The starting design was a 93-residue minibinder that lay with its third and fourth helices against the mycofactocin biosynthesis chaperone MftB from Pedobacter.

Target sequence: MSLYPIAVVYEDVTYHFQVSEYPHYDELRCKFNVYYCGELVATFTPGKDHILHLCKKYGNVKDQLLDLVAEQIEKLYRYGFFLQ

Starting design: SREAELRRQFEALRAAMREGDPGFDVSPLQAAVRRALAPYPRHLRFGLQFLDDLALGRFPSEEAERREFEAFSEFMEVALEMVAEYEERERRR

The predicted pose of the binder on its target:
Amino acid sequence: MSLYPIAVVYEDVTYHFQVSEYPHYDELRCKFNVYYCGELVATFTPGKDHILHLCKKYGNVKDQLLDLVAEQIEKLYRYGFFLQ
Amino acid sequence: SREAELRRQFEALRAAMREGDPGFDVSPLQAAVRRALAPYPRHLRFGLQFLDDLALGRFPSEEAERREFEAFSEFMEVALEMVAEYEERERRR
């Protein structure tokens, strides 16, 4: 499983996350795993609206930070999540 | 209603894309999106991103433009339902 970095700025602090993606669409599993400091903190899956929705939250990371992470992942999928 | 205006402006864009109208003005659709999706910041960002790119010609190819329009259209189907549901709830308050 390969990870790629995502950095977000919240309240003038830069936070570094790592994200992994299941390579195949799987309606029973969330598509994206989000790691902070080596620990899984959230999972996301895309909706038909091409917006990521939180599947499960595992840690104490603020929802506002997770929203920023989701937004950065969304920007990587310029043509949406289902046509790449 | 905001849903009705958004739908009307989206249909105008669909017609313009089908006909290849190079002079189509996206400003009314941009305004409709801003009004209707104000409660939904991430949806607002996604919708305006495509419209900004279209207005400024920021696609690397016609194929890229077509693929992004397909994603925008899928997005708009959901967005119109969201706005209609929001307006229905507001009418019942």

On helix 3, Arg42 and Arg45 faced acidic residues of a target helix, His43 and Phe46 covered target residues Asp49 to Ile51, and Asp53 paired with target Arg78. Helix 4 stretched between two target loops, one bearing Arg78 and Tyr79, the other Lys48 and Asp49. All structures and outcomes here were computed, not measured. Each set of binder mutations was made on the best design so far, called the working design.

## Design 1

With arginine 45 changed to leucine and phenylalanine 46 to tyrosine, predicted binding was far lower. Arg45 had formed salt bridges with target Glu71 and Glu74, and Phe46 had rested on target His50. The mutant could not be placed reliably, and the two effects could not be separated.

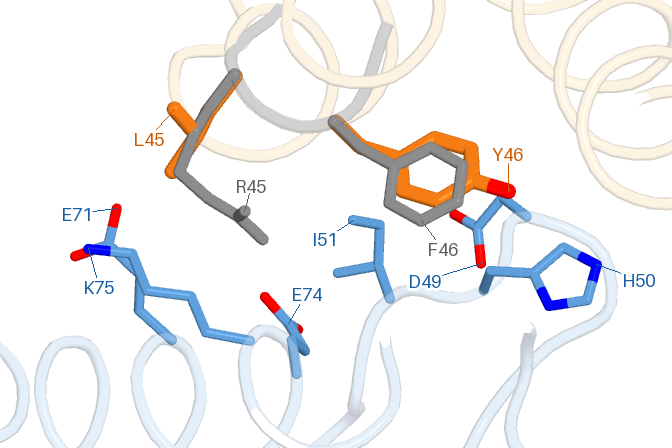
Arginine 45 to leucine and phenylalanine 46 to tyrosine, old side chains gray and new orange, with target residues including His50, Glu71 and Glu74 in blue. Here and below, any dashes link polar atoms that lie close in one sampled model; the text goes by what most predictions agree on, which may be fewer bonds.

## Design 2

Once aspartate 53 was changed to serine and glutamate 68 to aspartate, the binder was expected to grip about as tightly as before. Both salt bridges to target Arg78 disappeared, while Asp68 still touched target Tyr79, suggesting that the bridges together added little here. Neither mutation was kept.

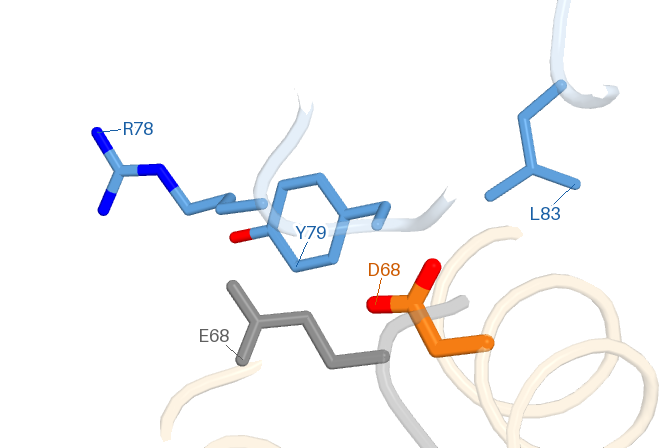
Glutamate 68 to aspartate, beside target Arg78, Tyr79 and Leu83.

## Design 3

Next to the working design, the arginine 45 to histidine variant was predicted to bind far worse. No dependable binding arrangement emerged. Histidine, shorter and mostly neutral, probably could not replace arginine's pairing with the two target glutamates.

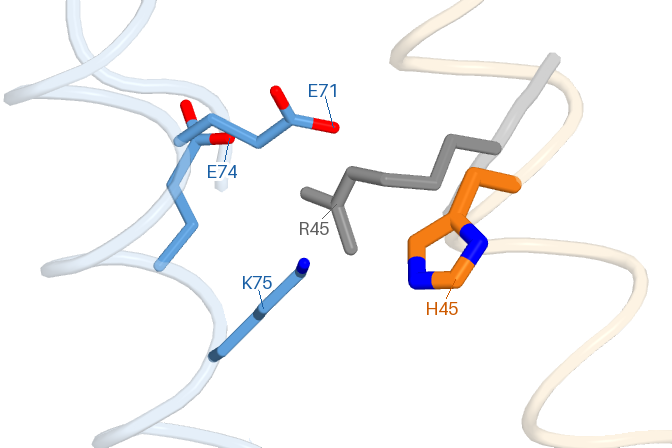
Arginine 45 to histidine, near target Glu71, Glu74 and Lys75.

## Design 4

Glutamate 68 to alanine was a computed improvement and gave the new working design. Alanine surrendered the salt bridge to target Arg78 but stayed against target Tyr79. A methyl group may have suited that ring better than a carboxylate, which is costly to strip of water.

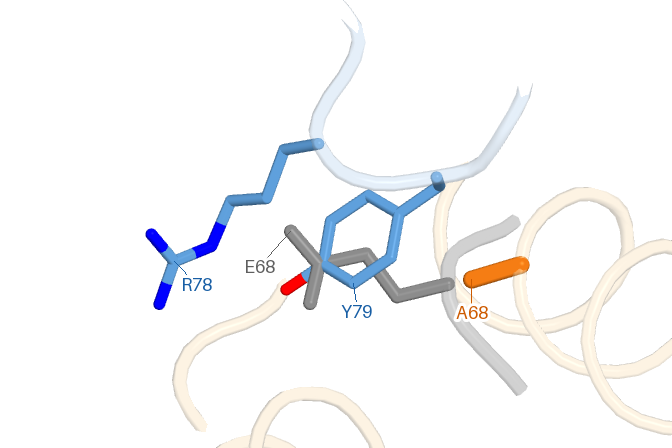
Glutamate 68 to alanine, beside target Arg78 and Tyr79.

## Design 5

With arginine 45 changed to glutamine, modelled binding was likely worse than the working design's. Salt bridges to target Glu71 and Glu74 gave way to glancing contact with target Glu71 and Lys75. A long polar side chain without charge was apparently not enough.

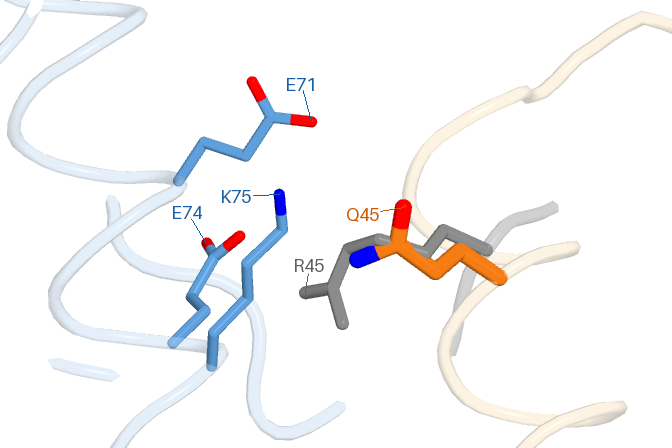
Arginine 45 to glutamine, near target Glu71, Glu74 and Lys75.

## Design 6

Arginine 45 to proline, with alanine 68 to glutamate, brought a steep decline in predicted affinity. The model found no trustworthy placement. Restoring Glu68 left proline as the only difference from the start; it removed the charge facing the target glutamates and probably distorted helix 3.

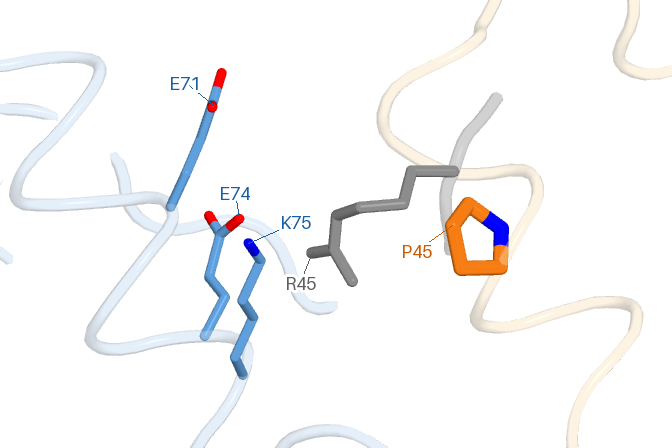
Arginine 45 to proline, near target Glu71, Glu74 and Lys75.

## Design 7

For phenylalanine 46 to leucine with glutamine 49 to histidine, computed binding was much lower. Leu46 kept target His50 but exchanged target Tyr79 for Ile51. Gln49 had hydrogen-bonded to the backbone of target Arg78, whereas His49 leaned on target Lys75. Withdrawal from that loop may have been costly, though neither mutation was tried alone.

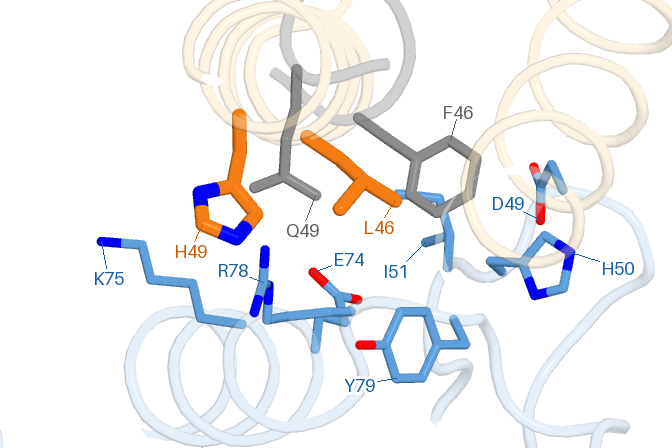
Phenylalanine 46 to leucine and glutamine 49 to histidine, with target His50, Ile51, Lys75, Arg78 and Tyr79.

## Design 8

Once its glutamate 74 was changed to histidine, the binder was expected to hold the target more loosely. A hydrogen bond to target His50 was replaced by contact with target Lys48, whose positive charge presumably made it a poor partner for histidine.

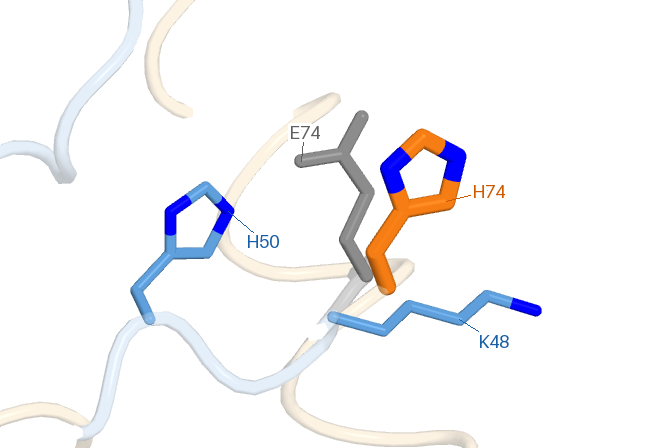
Binder glutamate 74 to histidine, beside target Lys48 and His50.

## Design 9

Compared with the working design, the variant combining histidine 43 to threonine and glutamate 74 to methionine was predicted to bind far worse. His43 had hydrogen-bonded to target Asp49 and touched target Ile51, while binder Glu74 had bonded to target His50. Losing both polar links may explain why the mutant's position was uncertain.

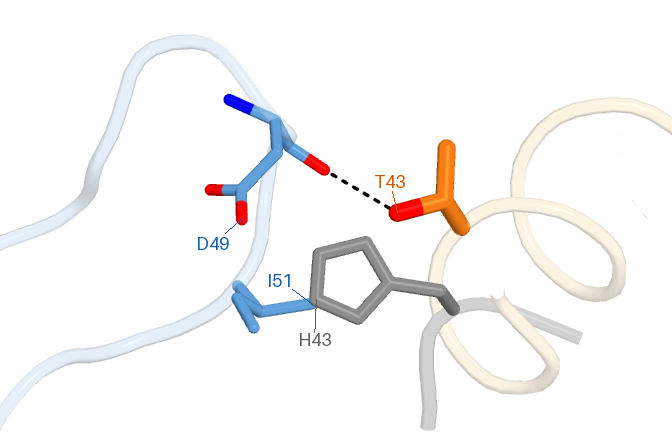
Histidine 43 to threonine, beside target Asp49 and Ile51.

## Design 10

Phenylalanine 46 to isoleucine, with glutamine 49 to histidine, was a large computed setback. Ile46 met target Ile51 and Glu74 instead of His50 and Tyr79, and His49 only grazed target Lys75. As in design 7, both positions left the target's Tyr79 loop, but the shared histidine prevented any verdict on position 46 alone.

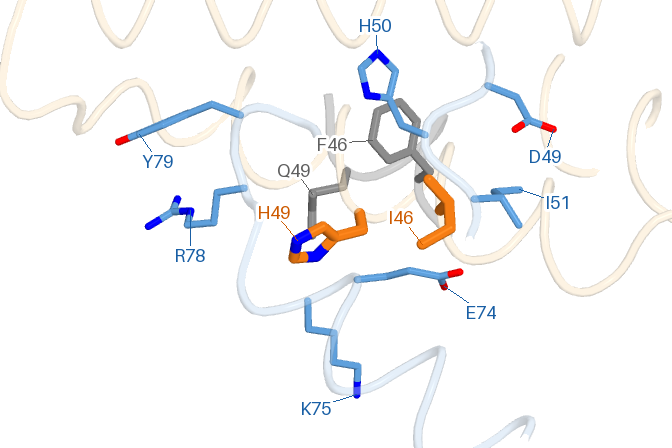
Phenylalanine 46 to isoleucine and glutamine 49 to histidine, with target His50, Ile51, Glu74, Lys75 and Tyr79.

## Design 11

With glutamine 49 changed to methionine and glutamate 74 to asparagine, modelled binding was likely far better, and both mutations entered the working design. Met49 lay against target Arg78 and Tyr79, making a backbone hydrogen bond to the latter. Binder Phe50 and Ala71 also closed on that tyrosine, Phe50 adding another backbone hydrogen bond. Asn74 touched target Lys48 in place of the bond to target His50.

Binder Arg58 no longer sat near the like-charged target Arg78, although Arg45 lost its bridge to target Glu74. Better enclosure of Tyr79 plausibly explained the gain, but neither mutation could be credited alone.

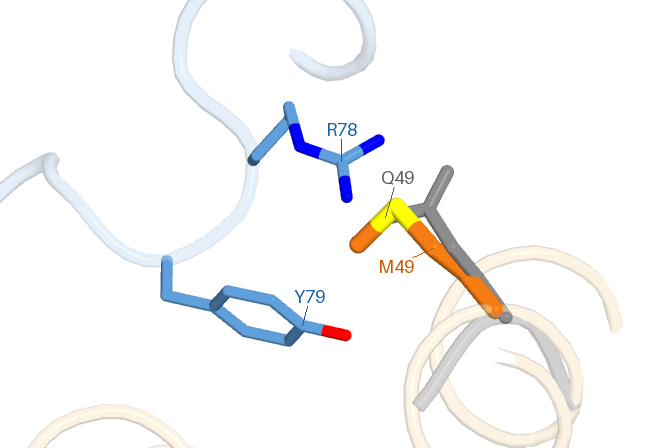
Glutamine 49 to methionine, beside target Arg78 and Tyr79.

## Design 12

Phenylalanine 75 to tyrosine, with glutamate 77 to aspartate, caused a sharp decline in predicted affinity. Tyr75 still rested on target Asp49, but the shorter Asp77 lost the salt bridge to target Lys48. The missing bridge, the added hydroxyl or both could have been responsible.

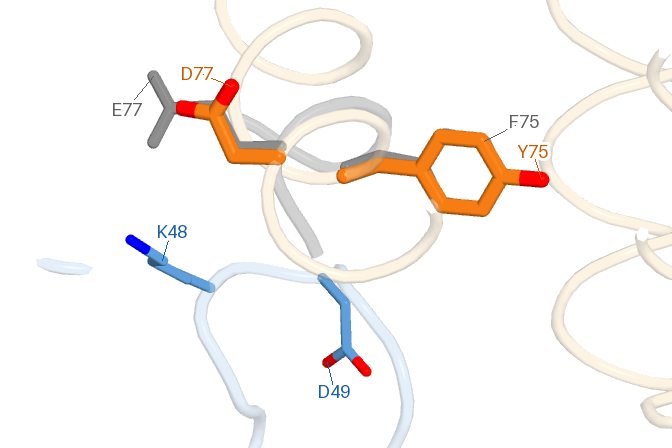
Phenylalanine 75 to tyrosine and glutamate 77 to aspartate, beside target Lys48 and Asp49.

## Design 13

For aspartate 53 to glutamine, computed binding was far lower. Glutamine kept a hydrogen bond to target Tyr79 but lost the salt bridge to target Arg78. Met49's packing and Phe50's backbone bond to that tyrosine also went. Since design 2 had tolerated serine here, in an earlier setting, disturbance by the longer side chain may have mattered more than charge.

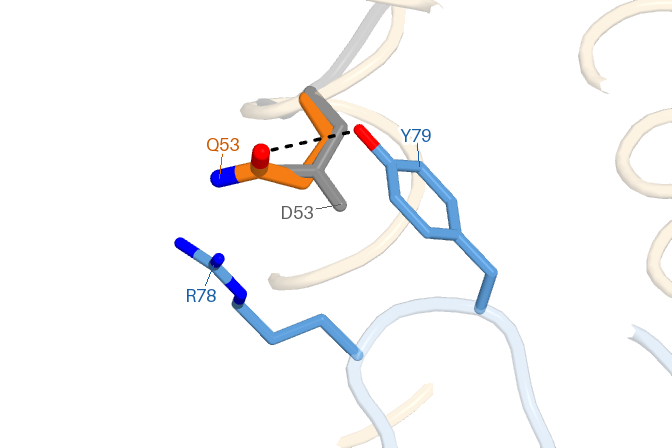
Aspartate 53 to glutamine beside target Arg78 and Tyr79, with the old binder overlaid on the new pose.

## Design 14

Once arginine 42 was changed to leucine and phenylalanine 59 to tryptophan, the expected grip was far looser. Arg42 had bridged target Asp67 and Glu74 and bonded to the backbone of target Leu52, all beyond a leucine side chain. Phe59, in a binder loop, had touched target Tyr79. With no reliable structure, the cost of the larger ring remained unknown.

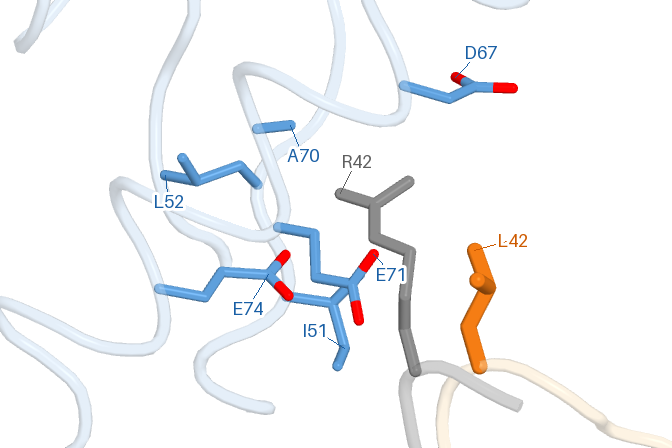
Arginine 42 to leucine, near target Ile51, Leu52, Asp67 and Glu74.

## Design 15

Next to the working design, the variant with methionine 49 to leucine and alanine 68 to aspartate was predicted to bind much worse. Both positions kept their partners in the target's Tyr79 loop, so their contacts did not explain the loss. Binder Arg58 again approached target Arg78, and that repulsion, or a carboxylate against the ring, may have contributed.

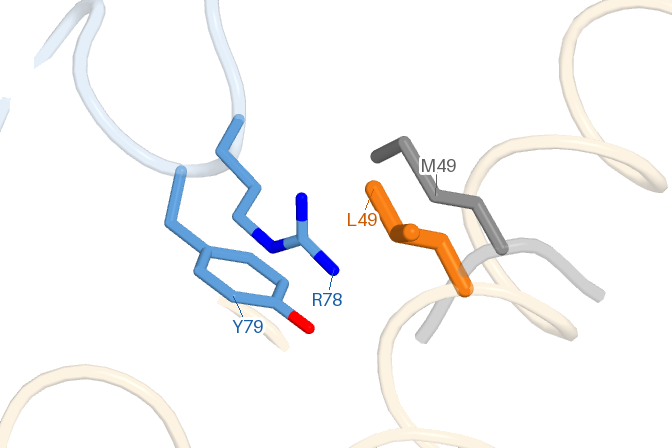
Methionine 49 to leucine, beside target Arg78 and Tyr79.

## Design 16

Alanine 68 to leucine was a severe computed regression. Alanine had fitted against target Tyr79, whereas the mutant had no convincing docked position. The space beside the enclosed ring was probably too small for leucine.

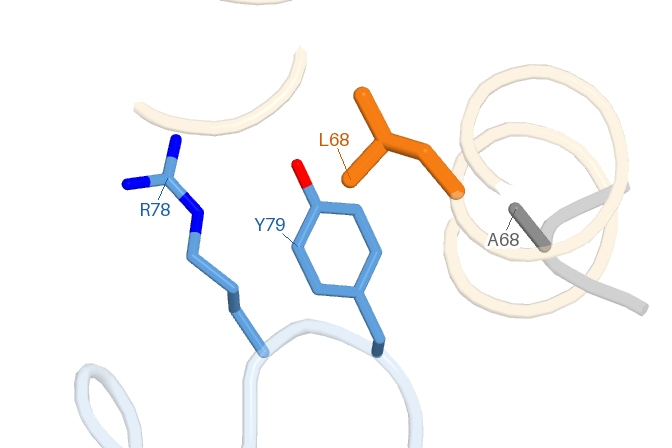
Alanine 68 to leucine, beside target Arg78 and Tyr79.

## Design 17

With phenylalanine 75 changed to asparagine, modelled binding was likely far worse. Asn75 stayed on target Asp49 and even gained a hydrogen bond to its backbone, but binder Phe46, Met49 and Phe50 each lost an interaction with target Tyr79. The phenyl ring may have supported the fit of the wider interface.

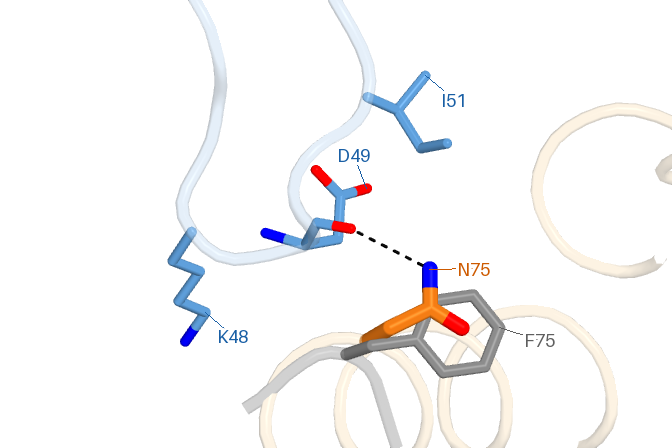
Phenylalanine 75 to asparagine, near target Lys48, Asp49 and Ile51.

## Design 18

Phenylalanine 46 to isoleucine, with valine 78 to aspartate, produced a large decline in predicted affinity. Phe46 had spanned target His50 and Tyr79, and Val78 had covered target Lys48 and Asp49. The new arrangement was uncertain; losing the ring and placing an acid beside Asp49 were both plausible causes.

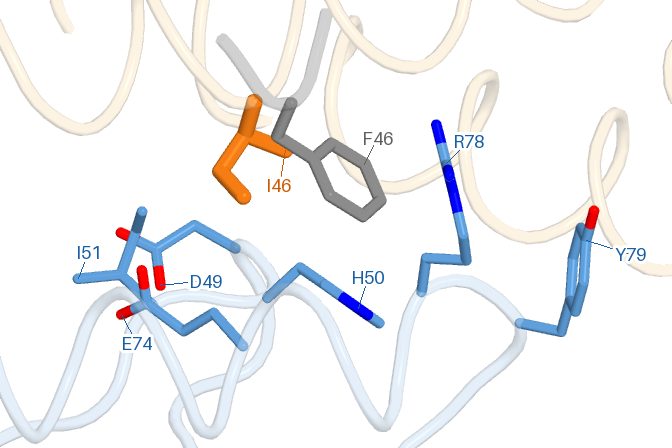
Phenylalanine 46 to isoleucine, near target His50, Ile51 and Tyr79.

## The binder and its target

Design 11 was the best overall, predicted to bind far better than the start, with a confidently modelled interface. It carried glutamine 49 to methionine, glutamate 68 to alanine and glutamate 74 to asparagine.

Final design: SREAELRRQFEALRAAMREGDPGFDVSPLQAAVRRALAPYPRHLRFGLMFLDDLALGRFPSEEAERRAFEAFSNFMEVALEMVAEYEERERRR

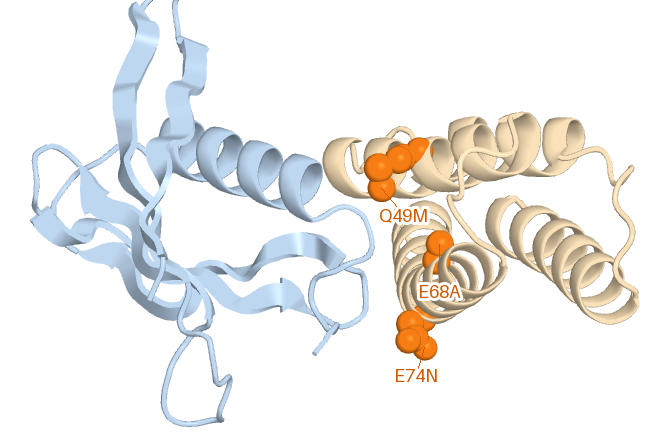
The final complex, with the target pale blue, the binder pale orange and side chains changed from the start as orange spheres.

The predictions favored a largely nonpolar enclosure for target Tyr79, built from binder Phe46, Met49, Phe50, Phe59 and the small Ala68 and Ala71, with Asp53 supplying a hydrogen bond. Toward the target's acidic helix they favored arginines at binder positions 42 and 45, although Arg45 finally touched only target Lys75. Around target Lys48 and Asp49, the preferred binder offered polar His43 and Asn74, nonpolar Phe75 and Val78, and the long acidic Glu77. Several of these preferences rested only on paired mutations or on contacts.

The predictions disfavored replacing binder Arg45, adding bulk or charge at 68, and putting glutamine at 53, histidine at 74 or asparagine at 75. Some salt bridges could be spared, but changes that loosened the fit around target Tyr79 fared poorly.